# Mutations in a nanobody directed at a cytochrome c domain-containing protein

The target was a bacterial cytochrome c domain-containing protein.

Target sequence: MRLHALLVITLVAACGEDVIGEDTAASCPPTDPPSFTNFGEAFFTSYCLDCHSQAKRGDDRNGAPVTIDFDTRSLVRENTSRIDKQAAFGPAAQNRLMPPSDHAAQPTDAERIRLGEYIGCEIGR

Starting nanobody, numbered sequentially along the chain: EVQLVESGGGLVQAGGSLRLSCVASGIILSDHLLAWYRQPPGNERDWVATIVGDIIRYADSVKGRFTVSRDNAKNTLYLQMNSLEPEDTATYYCWDLTSQIWGQGTLVTVSS

Structure prediction before any mutation:
């Protein structure tokens, strides 16, 4: 536990390079499960594909790694752990690292919970 | 009771226009992730467009022809459909992904 005293400069904390959040432990709900068609496509298109799209090149990717894209269900399935730890809510974690804080819109808490459930469905949890 | 109710569907000639409405009751839509989906006859539901805040996205098949808008004062989502083609024939659904609530659908038929 690090004390956050008034005397301590709030700007001097050094963290490791790992800016990945925690596994949410979210599971697929037994009724009305989210799918790529009824949830994922709209979610990723709205919040993620500005940067994480195979259609984006160079500077248009805004720093997103070339191999990390969410245009299709298959691409999302290749990245489930990353998506979970960056953006999803679940019983074990509430991750808000993506989208970046300057993105024009942010998922609500309810939408992040549903994202965790969606990831749970994709991985069989 | 929470409901989304679509209206504005009907029969229209190719090249024509329609405006669909989706009125919400029992929930406030203003900051929700909202979407239009459509189900062509004999096919699965397909995503058409989304709106969240000022971000609006369209499926490639409708870009430039369809426009989504939201009137927060009326708690209503709109879909303006221009330059309609027979392939646009479908039941159109509004979908509140935030609350996970579907509307009942409104049928659009585009004749050649």
């Amino acid at each position: 536990m690090r004390l956050h005293a008034l005397l301590v400069i709030t700007l001097v904390a050094a963290c490791g390079e790992d800016v990945i959040g925690e596994d949410t432990a979210a599971s697929c709900p037994p009724t009305d499960p989210p799918s790529f068609t009824n949830f994922g496509e709209a979610f990723f298109t709205s919040y993620c594909l500005d940067c994480h799209s195979q259609a984006k090149r160079g500077d248009d990717r805004n720093g997103a790694p070339v191999t990390i894209d969410f245009d299709t269900r298959s691409l999302v399935r290749e990245n489930t752990s990353r998506i979970d730890k960056q953006a999803a809510f679940g019983p074990a974690a509430q991750n808000r690292l993506m989208p970046p804080s300057d993105h024009a819109a942010q998922p609500t808490d309810a939408e992040r919970i549903r994202l965790g459930e969606y990831i749970g469905c994709e991985i069989g949890r | 009771e929470v409901q989304l109710v679509e209206s504005g569907g009907g029969l229209v000639q190719a090249g024509g226009s329609l405006r669909l409405s989706c009125v919400a009751s029992g929930i406030i839509l203003s900051d929700h992730l909202l979407a239009w989906y459509r189900q062509p006859p004999g096919n699965e539901r397909d995503w058409v467009a989304t709106i969240v805040g000022d971000i609006i996205r369209y499926a490639d098949s409708v870009k430039g022809r369809f426009t989504v808008s939201r009137d927060n004062a009326k708690n209503t989502l709109y879909l303006q459909m221009n330059s309609l083609e027979p392939e646009d024939t479908a039941t159109y659904y509004c979908w509140d992904l935030t609350s996970q609530i579907w509307g009942q659908g409104t049928l659009v038929t585009v004749s050649s």

All structures and changes in binding described here were computed, not measured.

(1) With Arg57 to Lys in CDR2 and Thr98 to His in CDR3 applied, predicted binding was greatly enhanced. The starting nanobody had no reliable placement on the target. Now Lys57 lay against target Thr45 and formed a salt bridge with Asp50, while His98 hydrogen-bonded to target Thr108 and touched Ala110. Neither mutation could be credited alone, and both entered the working design.

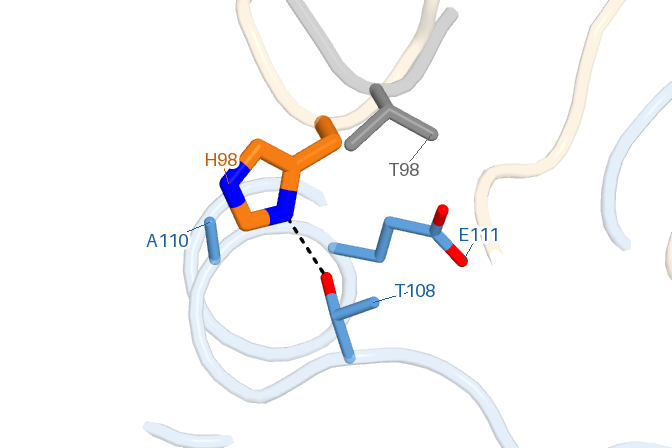
Thr98 to His beside target Thr108, Ala110 and Glu111, with the old side chain gray, the new one orange and target residues blue. The close-ups each come from a single predicted structure, whose polar contacts are dashed; the discussion ignores those that don't recur across predictions.

(2) Leu33 to Gly in CDR1, together with Lys57 to Arg, produced much weaker predicted binding. Leu33 had rested on target Tyr47, its backbone hydrogen-bonded to Glu111, and Lys57 had paired with target Asp50. The candidate could not be placed reliably, and this comparison did not separate the two mutations.

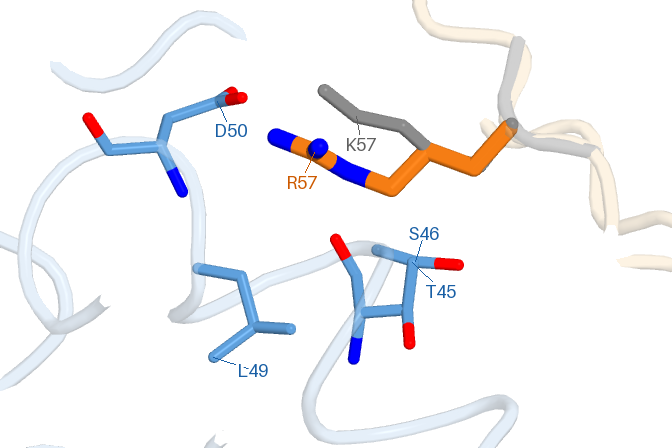
Lys57 to Arg, laid onto the earlier pose, near target Thr45, Ser46 and Asp50.

(3) For Leu97 to Thr in CDR3, computed affinity was far lower than the working design's. Leucine had contacted target Phe39, Phe43, Glu111 and Arg114. Threonine kept only Phe39 and Glu111, and binder Trp95 lost its own contact with Phe39. The shorter, more polar side chain probably underfilled this partly aromatic site.

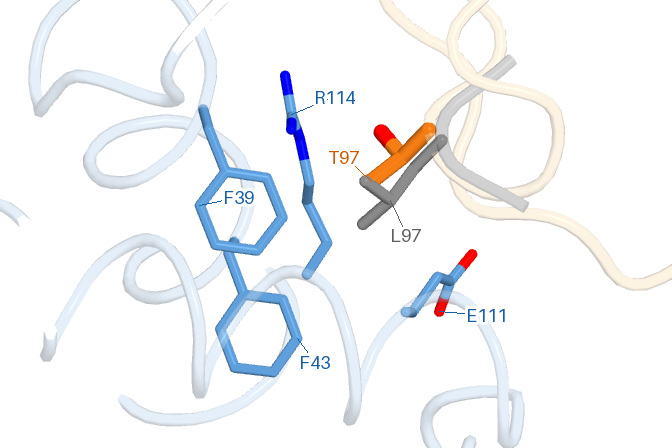
Leu97 to Thr among target Phe39, Phe43, Glu111 and Arg114.

(4) The Leu33 to Gly candidate, built from the working design, was predicted to be much the weaker binder. No dependable pose emerged, so this mutation sufficed for a loss like that of candidate 2. Glycine removed the side chain that had met target Tyr47 and may have loosened the backbone bonded to Glu111.

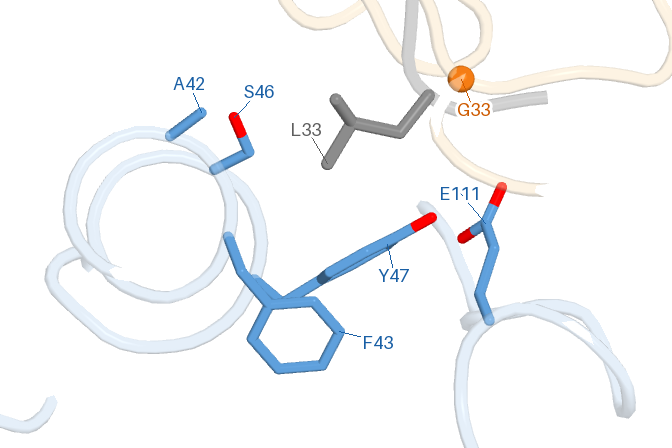
Leu33 to Gly, superposed on the earlier pose, near target Tyr47 and Glu111.

(5) Lys57 to Leu appeared to impair modelled binding severely, leaving the complex without a credible arrangement. Leucine could offer nonpolar surface to target Thr45 but no charge to Asp50, which suggested that the salt bridge mattered.

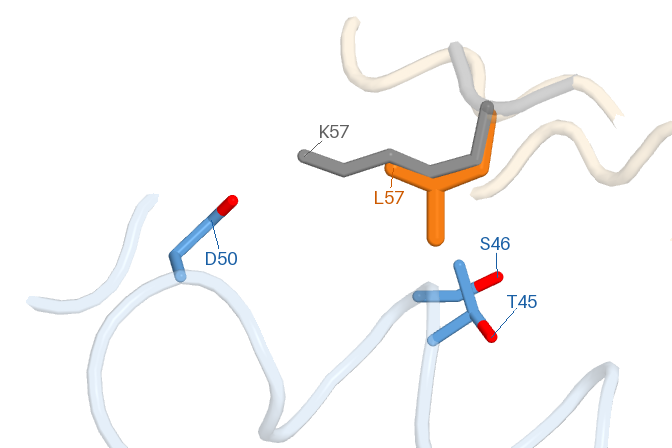
Lys57 to Leu, laid onto the earlier pose, beside target Thr45, Ser46 and Asp50.

(6) For Ile55 to Val in CDR2, the predicted result was approximate parity with the working design. Isoleucine had touched target Ala104 and Ala105, whereas valine touched Ser46 and Ala104, apparently an even exchange. Ile55 was retained.

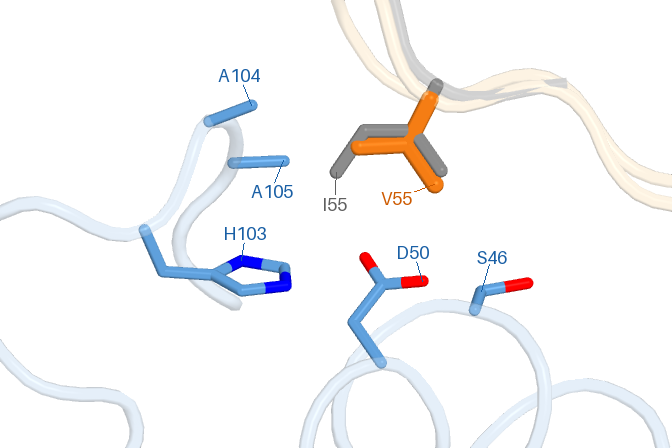
Ile55 to Val near target Ser46, Ala104 and Ala105.

(7) With Leu97 to Phe applied, predicted binding was sharply reduced, and the nanobody's position became uncertain. Although hydrophobic, the rigid ring may have been too bulky for the space leucine occupied beside target Phe39 and Phe43.

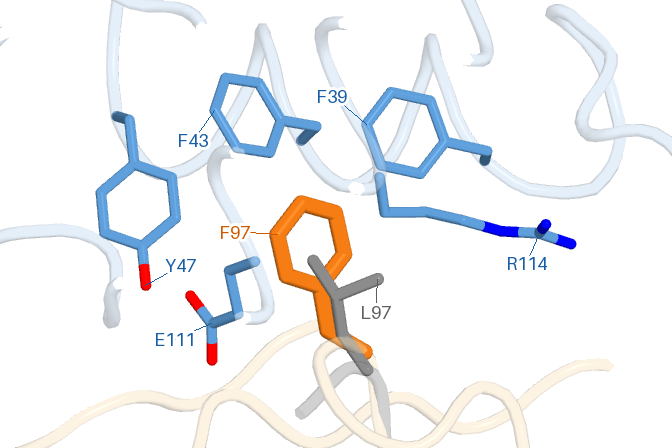
Leu97 to Phe, superposed on the earlier pose, among target Phe39, Phe43 and Tyr47.

(8) Gly53 to Lys in CDR2 produced tighter predicted binding. Glycine had made no persistent contact, whereas lysine reached target Ala105. No salt bridge appeared, so added packing was a likelier explanation than charge pairing. Lys53 joined the working design.

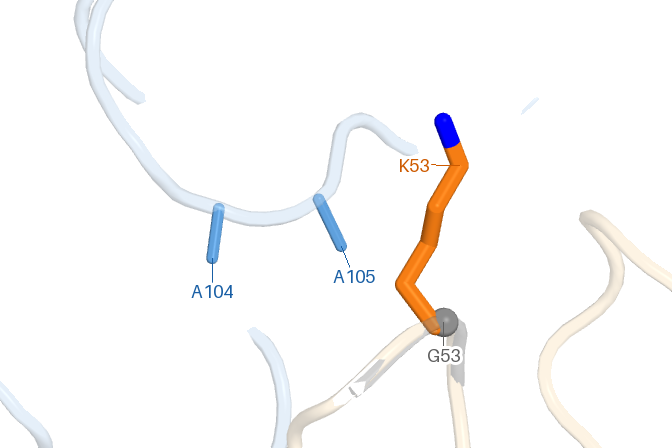
Gly53 to Lys beside target Ala104 and Ala105.

(9) For Leu97 to Lys, expected affinity fell far below the working design's, and no reliable complex was obtained. Although target Glu111 was nearby, the mutation would have put a positive charge against target Phe39, Phe43 and Arg114, probably an unfavorable setting.

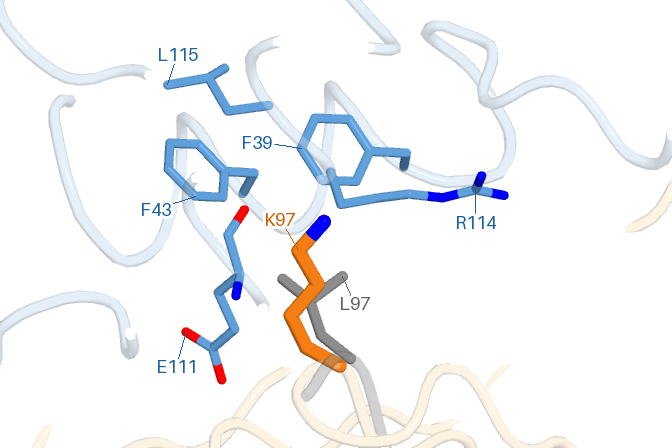
Leu97 to Lys, laid onto the earlier pose, among target Phe39, Phe43, Glu111 and Arg114.

(10) The His98 to Asp candidate was modelled as a far weaker binder than the working design. Aspartate kept the hydrogen bond to target Thr108 but no longer reached Ala110, and binder Leu97 lost contact with target Phe43. The hydrogen bond alone was apparently insufficient.

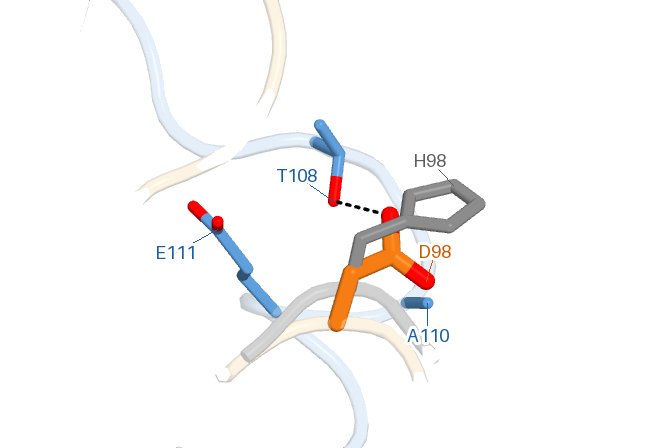
His98 to Asp beside target Thr108, Ala110 and Glu111.

(11) Thr50 to Ile in CDR2 appeared to weaken predicted binding greatly. Threonine had touched target Ala42 and hydrogen-bonded to Ser46, but with isoleucine no convincing pose remained. Either the missing hydroxyl or the added bulk could have been responsible.

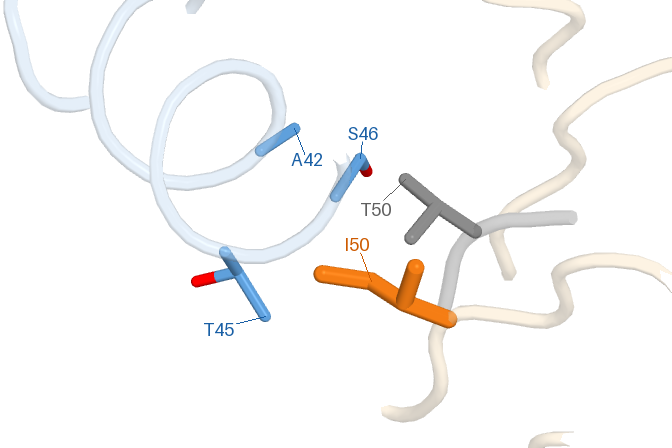
Thr50 to Ile near target Ala42, Thr45 and Ser46.

(12) When Leu33 to Pro was examined, the computed result was a large loss relative to the working design. Leucine had lain against target Ser46 and Tyr47, with a backbone hydrogen bond to Glu111. Proline lacks an amide hydrogen and constrains the loop, which may explain why the candidate had no settled placement.

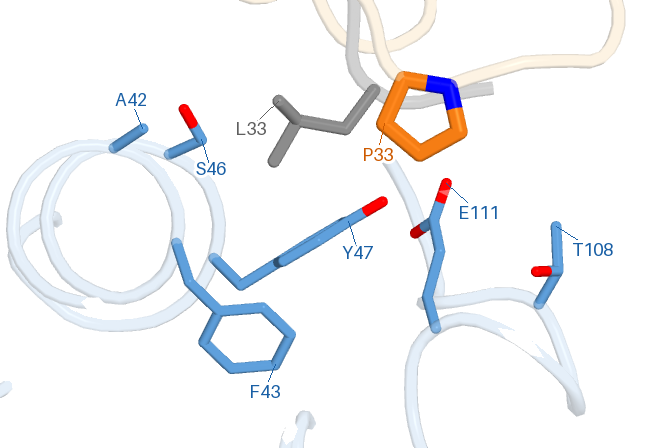
Leu33 to Pro, superposed on the earlier pose, near target Ser46, Tyr47 and Glu111.

(13) With Gln100 to Asn applied in CDR3, predicted binding was enhanced. Glutamine had packed against and hydrogen-bonded to target Arg114, whereas the shorter amide bonded to target Asp32. Binder Thr50 also lost its contacts with target Ala42 and Ser46, so the contacts did not fully explain the gain. Asn100 was carried forward.

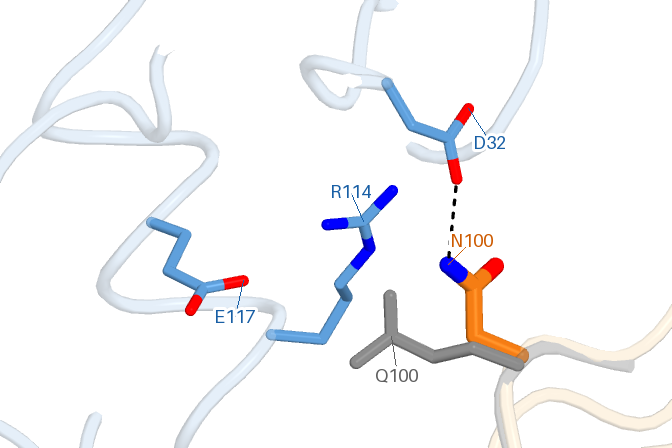
Gln100 to Asn near target Asp32, Arg114 and Glu117.

(14) Val52 to Leu in CDR2 produced weaker predicted binding. Leucine kept valine's contacts with target Tyr47 and Ala105 and added Ser46, while binder Leu33 gained target Ala42 and Ser46. These additions did not account for the decline, although crowding was possible.

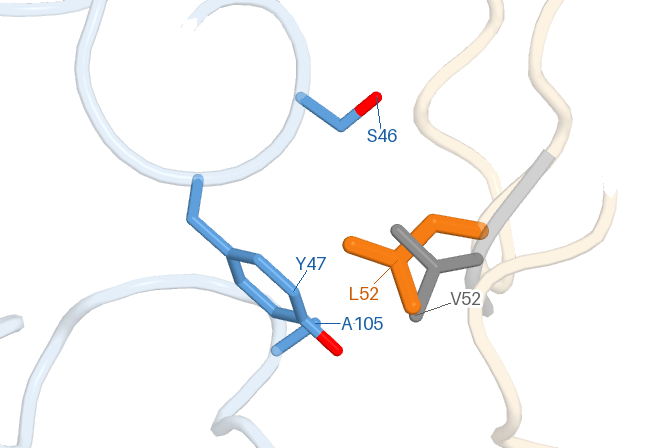
Val52 to Leu beside target Ser46, Tyr47 and Ala105.

(15) For Asn100 to Pro, computed affinity was far lower than the working design's. The bond to target Asp32 disappeared, binder Trp95 left target Phe39, and binder Leu97 left target Glu111 and Arg114. Proline probably distorted CDR3, outweighing the contacts that binder Leu33 and Thr50 regained around target Ser46.

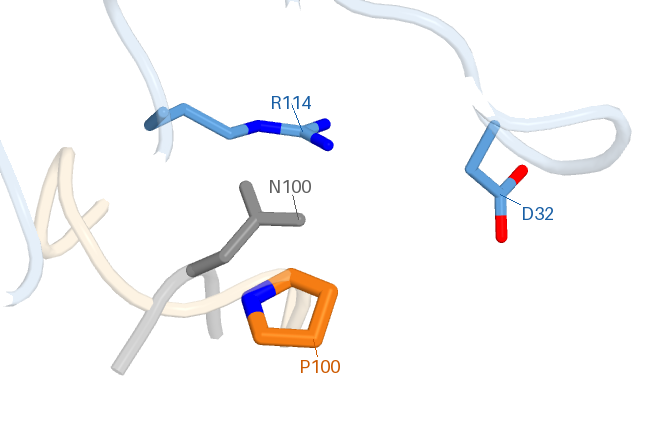
Asn100 to Pro near target Asp32 and Arg114.

(16) The candidate combining Leu33 to Trp and Lys53 to Leu was predicted to bind much more weakly than the working design. The original residues had met target Tyr47 and Ala105, respectively, and their replacements gave no trustworthy pose. Tryptophan may have been too large, but neither mutation was tested alone.

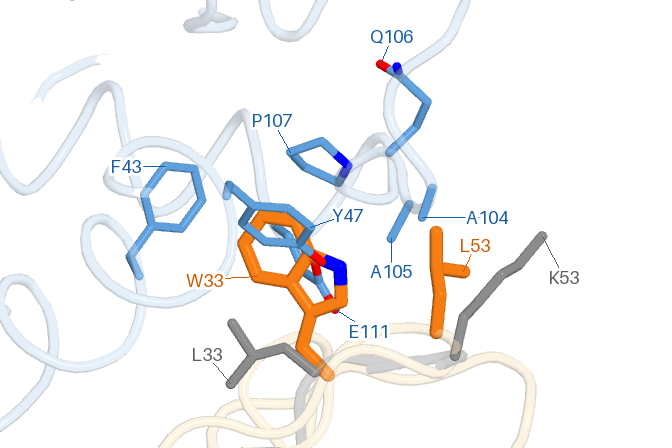
Leu33 to Trp and Lys53 to Leu, laid onto the earlier pose, near target Tyr47, Ala105 and Glu111.

(17) Lys53 to Trp with Leu97 to Met appeared to impair modelled binding severely, and the nanobody could not be positioned with confidence. Packing at target Ala105, at target Phe39 and Phe43, or at both sites may have been disturbed.

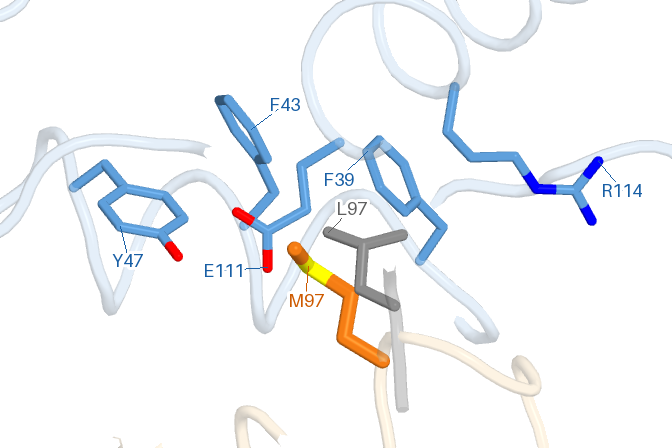
Leu97 to Met among target Phe39, Phe43, Glu111 and Arg114.

(18) His98 to Asp was examined again, now alongside Asn100, and the predicted result was a large loss. Aspartate still touched target Thr108 but lost both the hydrogen bond and the Ala110 contact. It also lay against target Glu111, suggesting charge repulsion. Binder Thr50 regained target Ala42 and Ser46 without compensating.

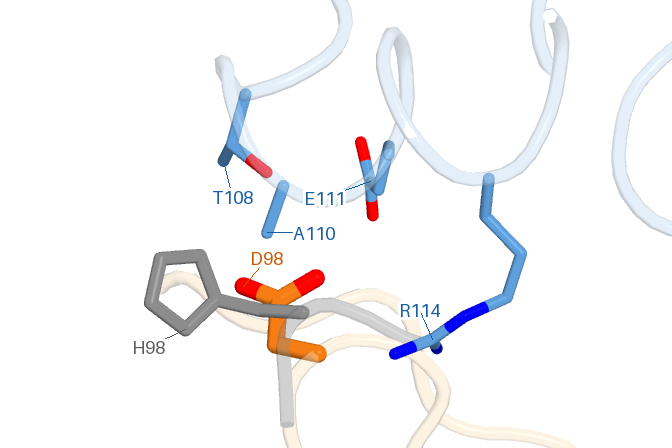
His98 to Asp near target Thr108, Ala110, Glu111 and Arg114.

(19) With Val52 to Tyr applied, expected binding was greatly reduced, and no dependable pose was found. Together with the leucine result, this suggested limited room between target Tyr47 and Ala105.

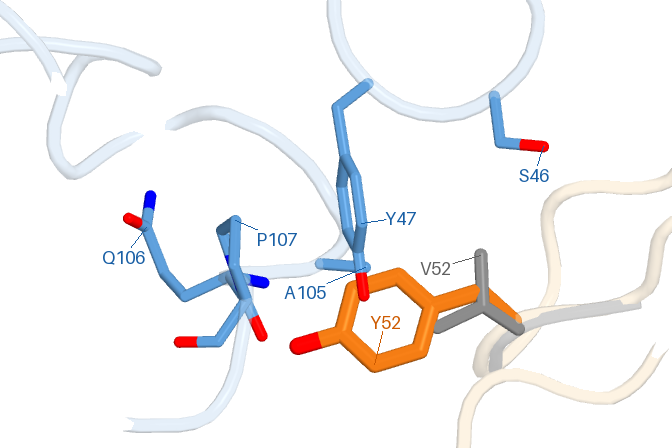
Val52 to Tyr, superposed on the earlier pose, near target Ser46, Tyr47 and Ala105.

The best design was candidate 13, which carried Gly53 to Lys, Arg57 to Lys, Thr98 to His and Gln100 to Asn. It had a confidently modelled interface and far better predicted binding than the starting nanobody.

Final sequence: EVQLVESGGGLVQAGGSLRLSCVASGIILSDHLLAWYRQPPGNERDWVATIVKDIIKYADSVKGRFTVSRDNAKNTLYLQMNSLEPEDTATYYCWDLHSNIWGQGTLVTVSS

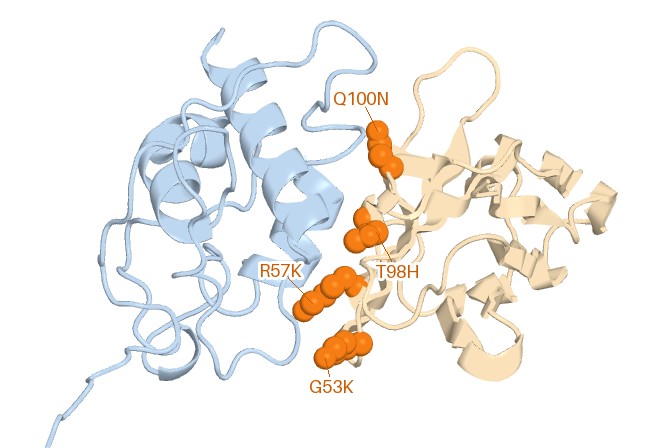
The final complex, with the target pale blue, the binder pale orange and side chains differing from the start as orange spheres.

Overall, the predictions favored a core of closely fitted aliphatic side chains on the binder: Leu97 against target Phe39 and Phe43, Leu33 against target Tyr47 with its backbone bonded to Glu111, and the compact Val52 between target Tyr47 and Ala105. Binder Trp95 also met target Phe39, while framework Tyr37 contacted target Asn38 and framework Trp47 contacted target Glu41, Ala42 and Thr45, although these binder residues were never varied.

Around this core, the predictions favored Lys57 pairing with target Asp50, His98 both bonding to target Thr108 and reaching Ala110, Asn100 bonding to target Asp32, and Lys53 resting on target Ala105. Binder position 55 accepted isoleucine or valine. The models disfavored smaller polar, charged or aromatic replacements at binder position 97, glycine or proline at 33, larger side chains at 52, isoleucine at 50, leucine at 57, aspartate at 98 and proline at 100.